Mutations in a minibinder against a bacterial DUF2132 domain-containing protein

Target sequence: MNEEQTGEEQTSEEQNNDPLHGVTLKNMVTYLVDCYGWDKLGDWTRIRCFMINPTLNSSLKFLRRTPWARAKVEDLYVVTKWNQQHKAKRGGRSRSESSS

Starting binder sequence: SPEKAAARRLVRETLAAVAKEKPKSFDEFRKSFRRNFLKRAKPKQAELLLKILEFLSYLKREGGVTPKEAKERVIVFVEKVLQ

A model of the two together, with the target as the first chain:
């Protein structure tokens, strides 16, 4: 019986080349708060524990039991990391986007 | 606007790549979309991806949908965002 929690999104960190490999939830939240601050993080995610009396500990507690919220945080982390890495190394290469 | 046209093309190409992977669940669709979008995106398009991912989180919270329905809903959502 390998039916883990229904309603939870199946341990999304099982991706092979996912930037989330080896990254703890604590590291994700700490990084995002450093990048955006609690206010913007709350605005982007609509997660109440980021908007009202936010602390790292209360956020981790909520995210560990709330799969949809954790998924939002993971996505924001992946996109933010990708974006900052591209800007730091390649200068955010962009190609002319002409629609065909 | 040229920027909106580029964004539409990016989403269309991302959805095509997702379809080739044949995701079997909403969660697979979401992860495939994120990955394939980032393979093609420019840094300025990161905000669009975040809006789409938040929309997908909303769909999951509302009970989720099949990958085919998710594709259709993303197309409609992006049309609204890019008006």
């Amino acid at each position: 019986m390998n039916e883990e929690q229904t309603g939870e999104e199946q341990t999304s960190e099982e991706q092979n080349n996912d930037p989330l490999h080896g990254v703890t939830l604590k590291n994700m939240v700490t990084y995002l708060v450093d990048c955006y601050g609690w206010d913007k993080l709350g605005d982007w995610t609509r997660i109440r524990c980021f908007m009202i009396n936010p602390t790292l500990n209360s956020s981790l507690k909520f995210l560990r039991r709330t799969p949809w919220a954790r998924a939002k945080v993971e996505d924001l982390y992946v996109v933010t990391k990708w974006n900052q890495q591209h800007k730091a190394k390649r200068g955010g290469r962009s190609r002319s986007e002409s629609s065909s | 606007s040229p920027e909106k046209a580029a964004a539409r093309r990016l989403v269309r190409e991302t959805l095509a790549a997702v379809a080739k992977e044949k995701p079997k669940s909403f969660d697979e669709f979401r992860k495939s979309f994120r990955r394939n979008f980032l393979k093609r995106a420019k840094p300025k398009q990161a905000e669009l991806l975040l809006k789409i991912l938040e929309f997908l989180s909303y769909l999951k919270r509302e009970g989720g949908v099949t990958p085919k329905e998710a594709k259709e809903r993303v197309i409609v959502f992006v049309e609204k965002v890019l008006q």

All structures and binding outcomes here are computed predictions, not laboratory measurements.

Problem: Would the binder variant A6→R be preferred over the starting design, the first baseline, for engaging the target?

Solution: No; neither is predicted to bind better. Position 6, in the binder's first helix, makes no steady target contact as either alanine or arginine. The pose shifts, but the baseline stays.

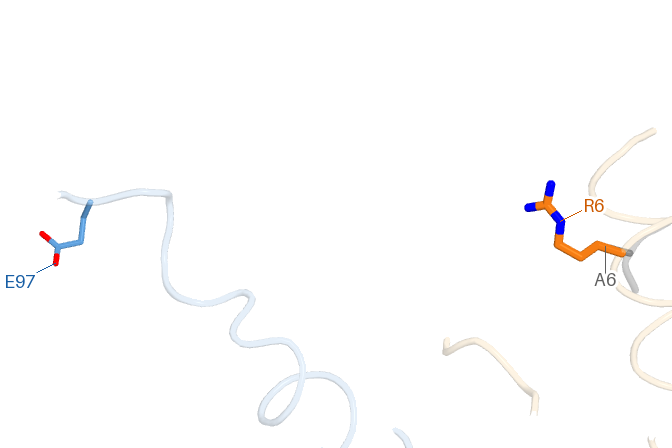
A6→R with target E97, showing the old side chain in gray, the new one in orange and the target in blue. In every panel, a dashed line is a polar contact in that particular model; the text counts only contacts that most of the models share.

Problem: Is the variant with K31→N and L53→I predicted to bind better, worse or the same as the baseline?

Solution: Far worse. In the baseline, binder K31 in helix 2 only grazes target Q15, while binder L53 in helix 3 rests against target D75. The variant cannot be placed reliably. Isoleucine branches nearer the backbone and may fit poorly, but this step does not separate the mutations.

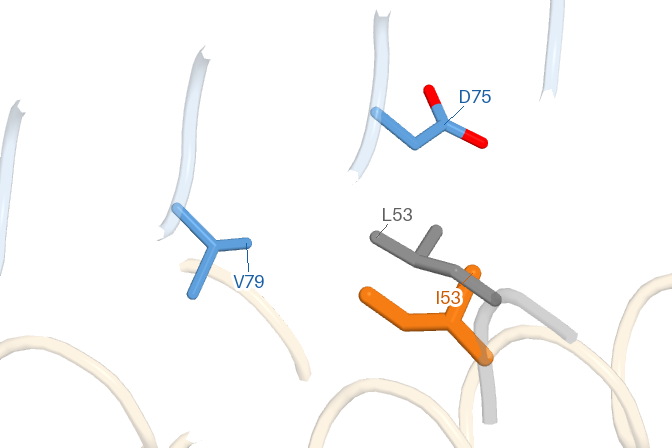
L53→I with target D75 and V79.

Problem: Is predicted binding impaired by K31→S with L50→V?

Solution: Yes, severely. Binder K31 is peripheral, but L50 in helix 3 fills a hydrophobic patch formed by target W44, L76 and V79. No dependable pose emerges for the variant. The shorter valine may fail to span that patch, although K31→S could also contribute.

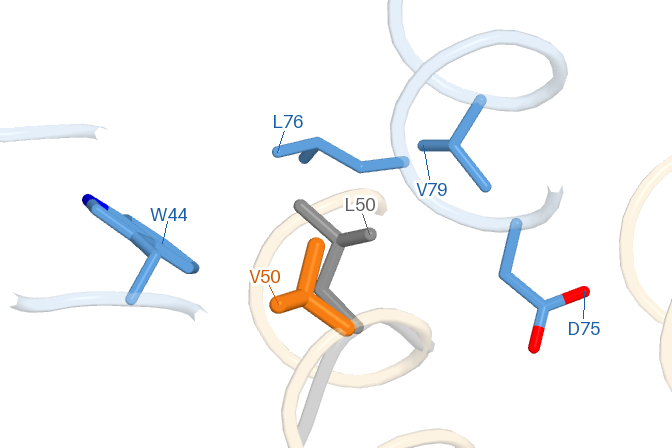
L50→V laid onto the baseline pose, with target W44, D75, L76 and V79.

Problem: Would D27→N be preferred over the baseline for engaging the target?

Solution: No; predicted binding is about equal, so the baseline stands. The pose moves, but neither side chain at this helix 2 position holds a target contact, which may be why removing the charge matters little.

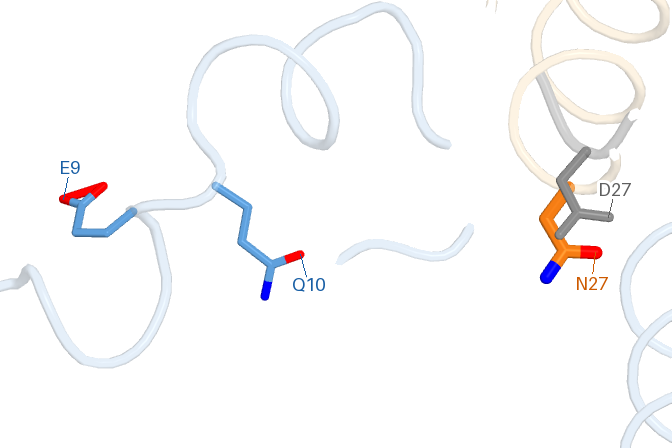
D27→N with target E9 and Q10.

Problem: Is K42→F better, worse or the same for modelled binding?

Solution: Much worse. Binder K42 lies in a loop and only brushes target W82, yet with phenylalanine the binder's placement becomes uncertain. So slight a contact does not explain the loss.

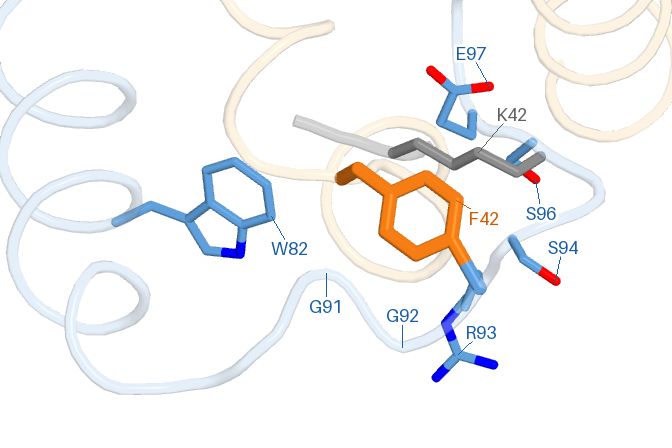
K42→F with target residues including W82, R93 and E97.

Problem: Do K31→M and L38→P together impair predicted binding?

Solution: Yes, greatly. Binder K31 hardly reaches target Q15, whereas binder L38 in helix 2 lies against target W82 and hydrogen-bonds to it through the backbone. The variant has no reliable pose. Proline may distort the helix that presents these contacts, though its effect is not isolated.

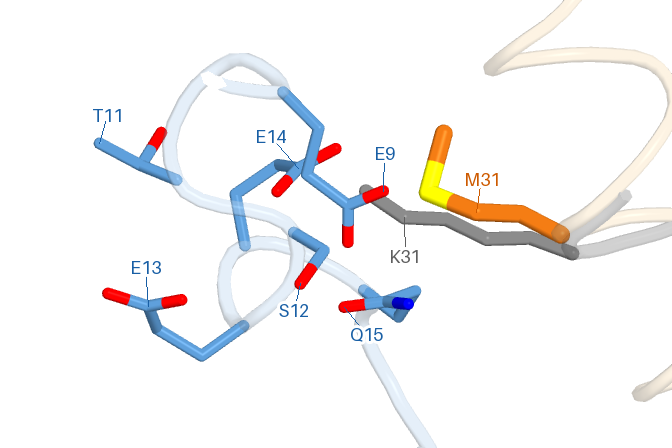
K31→M laid onto the baseline pose, with target residues including E13, E14 and Q15.

Problem: Would the variant with P2→H and A5→Y be favored over the baseline?

Solution: No; the two are expected to bind about equally, and the baseline is unchanged. Both positions lie early in binder helix 1 and have no lasting target contact before or after, despite a shift in pose.

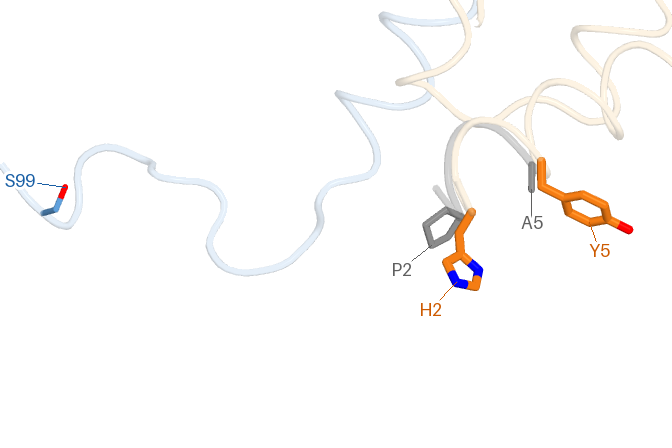
P2→H and A5→Y with target S99.

Problem: Does R34→H leave predicted binding better, worse or the same?

Solution: Far worse. Binder R34 in helix 2 forms a salt bridge with target D75 and leans on target V78. With histidine, no convincing complex emerges. Being shorter and mostly uncharged, it probably cannot replace that bridge.

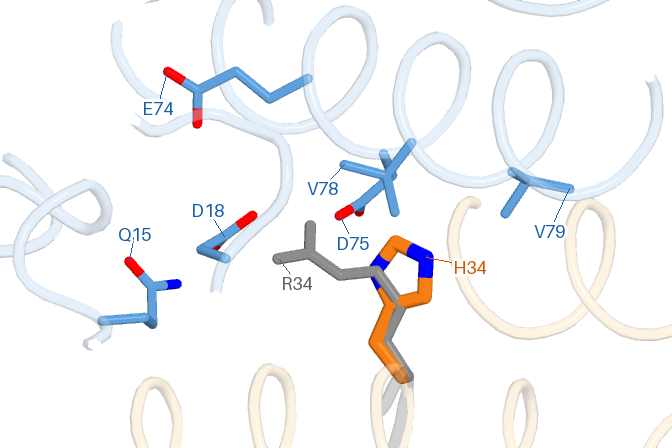
R34→H laid onto the baseline pose, with target residues including E74, D75 and V78.

Problem: Is modelled binding impaired by L53→S?

Solution: Yes, it is impaired. Serine still touches target D75, as leucine does, and adds a hydrogen bond to it. The pose shifts, and binder S57 gains a hydrogen bond to the backbone of target W68. These polar contacts apparently do not make up for leucine's bulk or its stronger tendency to form a helix.

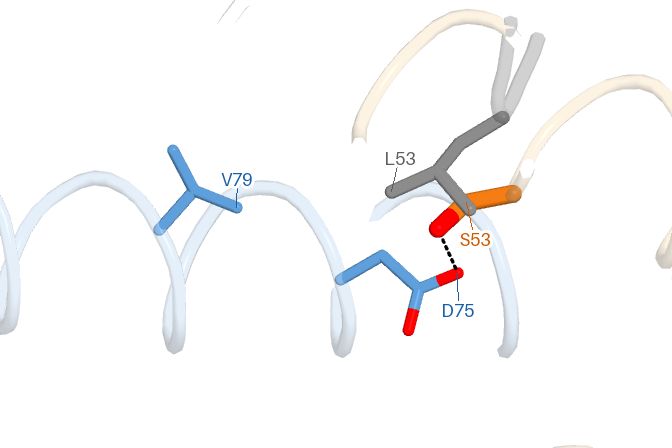
L53→S with target D75 and V79.

Problem: Would A41→W be preferred over the baseline for engaging the target?

Solution: No, the baseline is predicted to bind far better. Binder A41 sits in a loop, directly against target W82, and the variant finds no trustworthy pose. A space that suits a methyl group may be too tight for an indole ring.

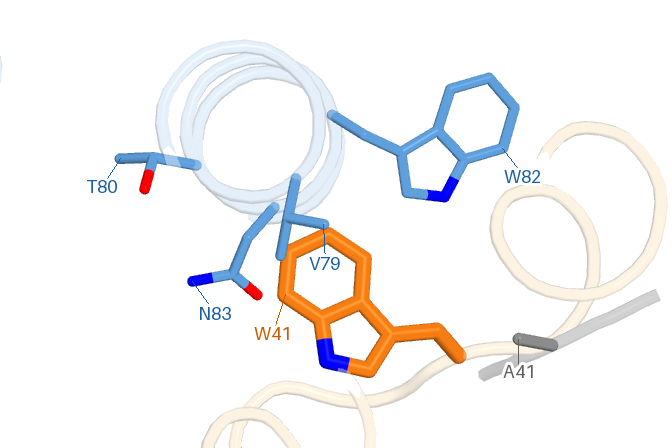
A41→W with target V79, T80, W82 and N83.

Problem: Is E54→N better, worse or the same for predicted binding?

Solution: Far better, and it becomes the baseline. Binder E54 in helix 3 only skims target W44, R46 and K72. In a shifted pose, asparagine hydrogen-bonds to K72. The shorter, neutral amide seems to fit here better than glutamate, even with positive target residues nearby.

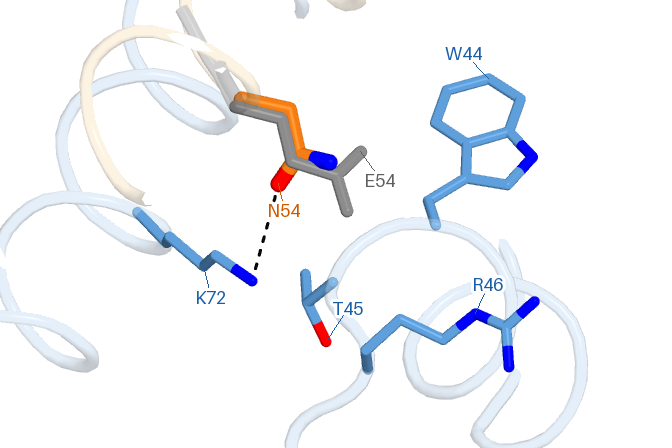
E54→N with target W44, T45, R46 and K72.

Problem: Is predicted binding impaired by Y58→E?

Solution: Not at all; it is enhanced, and the mutation is carried forward. Binder Y58 in helix 3 has no steady partner, while glutamate forms a salt bridge with target K72. Binder K60 also settles against target P67 and W68. The new charge pair plausibly anchors this stretch of helix.

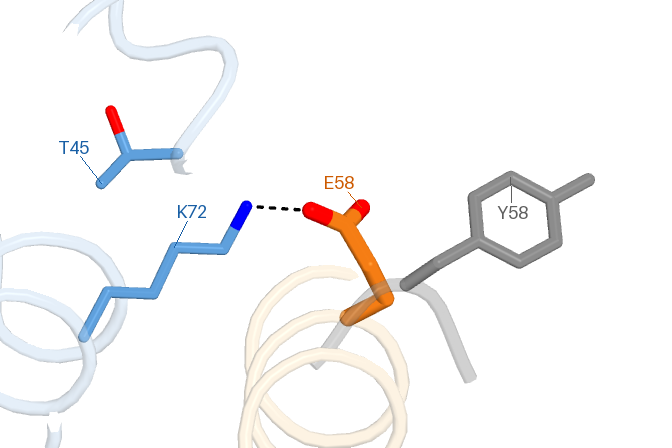
Y58→E with target T45 and K72.

Problem: Would the variant with R34→M and L38→I be preferred over the baseline?

Solution: No, the baseline is expected to bind much better. There, binder R34 contacts target V78 and forms a salt bridge with target D75, while binder L38 holds target W82. The variant cannot be positioned with confidence. Losing the positive charge is a likely cause, as with R34→H, but isoleucine may also disturb the fit at W82.

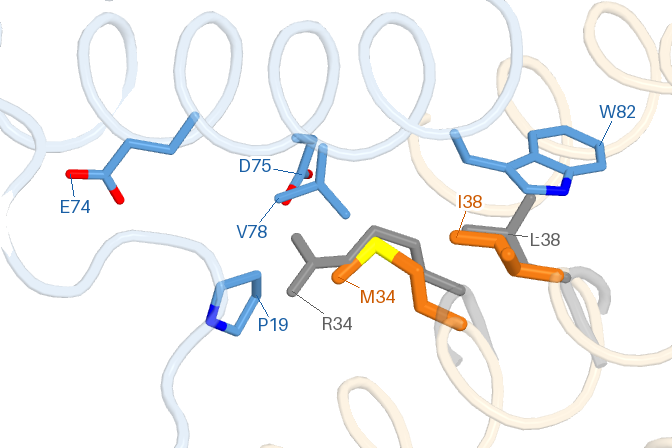
R34→M and L38→I with target P19, E74, D75, V78 and W82.

Problem: Is the variant with E21→R and F26→V predicted to bind better, worse or the same?

Solution: Better, and both mutations join the baseline. In binder helix 1, E21 has no steady contact and R21 just grazes target E14. Position 26 in helix 2 has none as either residue. Binder E58 now also nestles against target K72. These small changes do not clearly explain the gain, and neither mutation can take the credit alone.

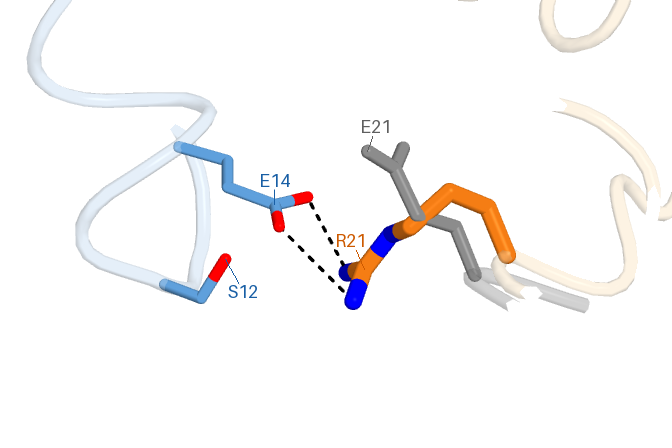
E21→R with target S12 and E14.

Problem: Is modelled binding impaired by R30→E with R61→K?

Solution: Yes, heavily. Binder R30 in helix 2 lies against target A71 and D75 and forms a salt bridge with the latter. Glutamate instead brings a negative charge beside D75. In helix 3, binder K61 keeps arginine's contact with target W68 but sits near the positive target K72. The pose shifts, and packing is lost between binder E58 and target K72, and between binder K60 and target P67 and W68. Repulsion is a plausible cause, at either site or both.

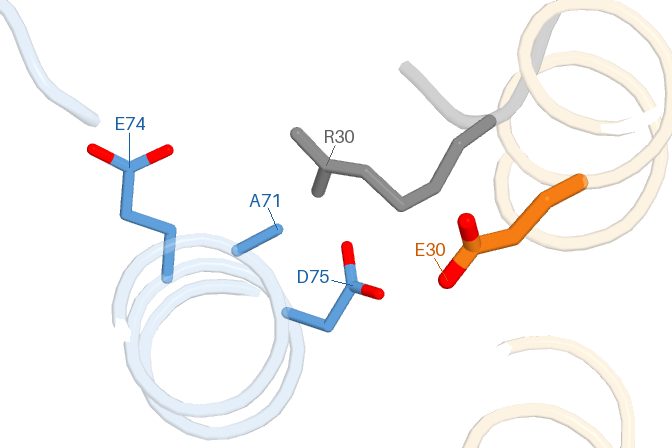
R30→E with target A71, E74 and D75.

Problem: Would R30→W be favored over the baseline for engaging the target?

Solution: No, the baseline is predicted to bind far better. Tryptophan still rests on target A71 and D75, but a hydrogen bond replaces the salt bridge to D75. Binder E58 loses its packing against target K72, as does binder K60 against target P67. This step suggests that position 30 needs positive charge, for which bulk and a hydrogen bond are poor substitutes.

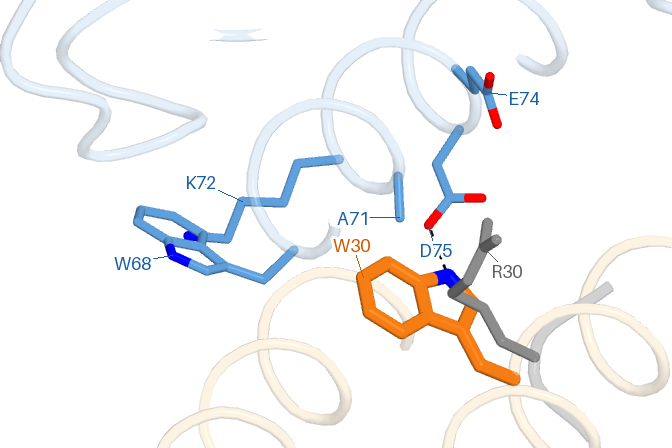
R30→W with target W68, A71, K72, E74 and D75.

The best design overall carries E21→R, F26→V, E54→N and Y58→E. It has a confidently modelled interface and is predicted to bind far better than the start.

Final binder sequence: SPEKAAARRLVRETLAAVAKRKPKSVDEFRKSFRRNFLKRAKPKQAELLLKILNFLSELKREGGVTPKEAKERVIVFVEKVLQ

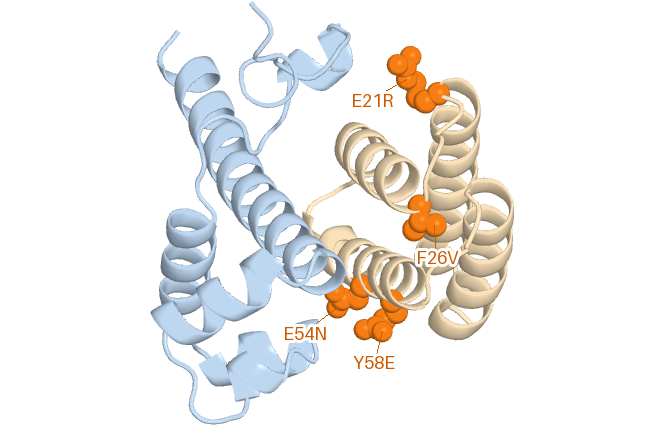
The whole final complex, with the target in pale blue, the binder in pale orange and side chains that differ from the start as orange spheres.

The predictions favor a binder that complements two charges on the target. Target D75 is best met by arginines at binder positions 30 and 34. Target K72 suits a glutamate at binder position 58 and a compact, neutral amide at 54. In the final complex, binder N54 lies against target K72 and hydrogen-bonds to the backbone of target W44.

Around these charges, the predictions favor close packing. Binder L50 covers target W44, L76 and V79, binder L49 adds to the contact with V79, and binder L53 rests on target D75. Target W82 is served by binder L38 and the small A41, and target W68 by the long side chains of binder K60 and R61.

The predictions argue against removing the positive charge at binder positions 30 or 34, placing bulky aromatics at loop positions 41 or 42, or trading L53 for a small polar residue. Valine at 50, isoleucine at 53, proline or isoleucine at 38, and replacements of K31 are also suspect, though they appear only in paired mutations.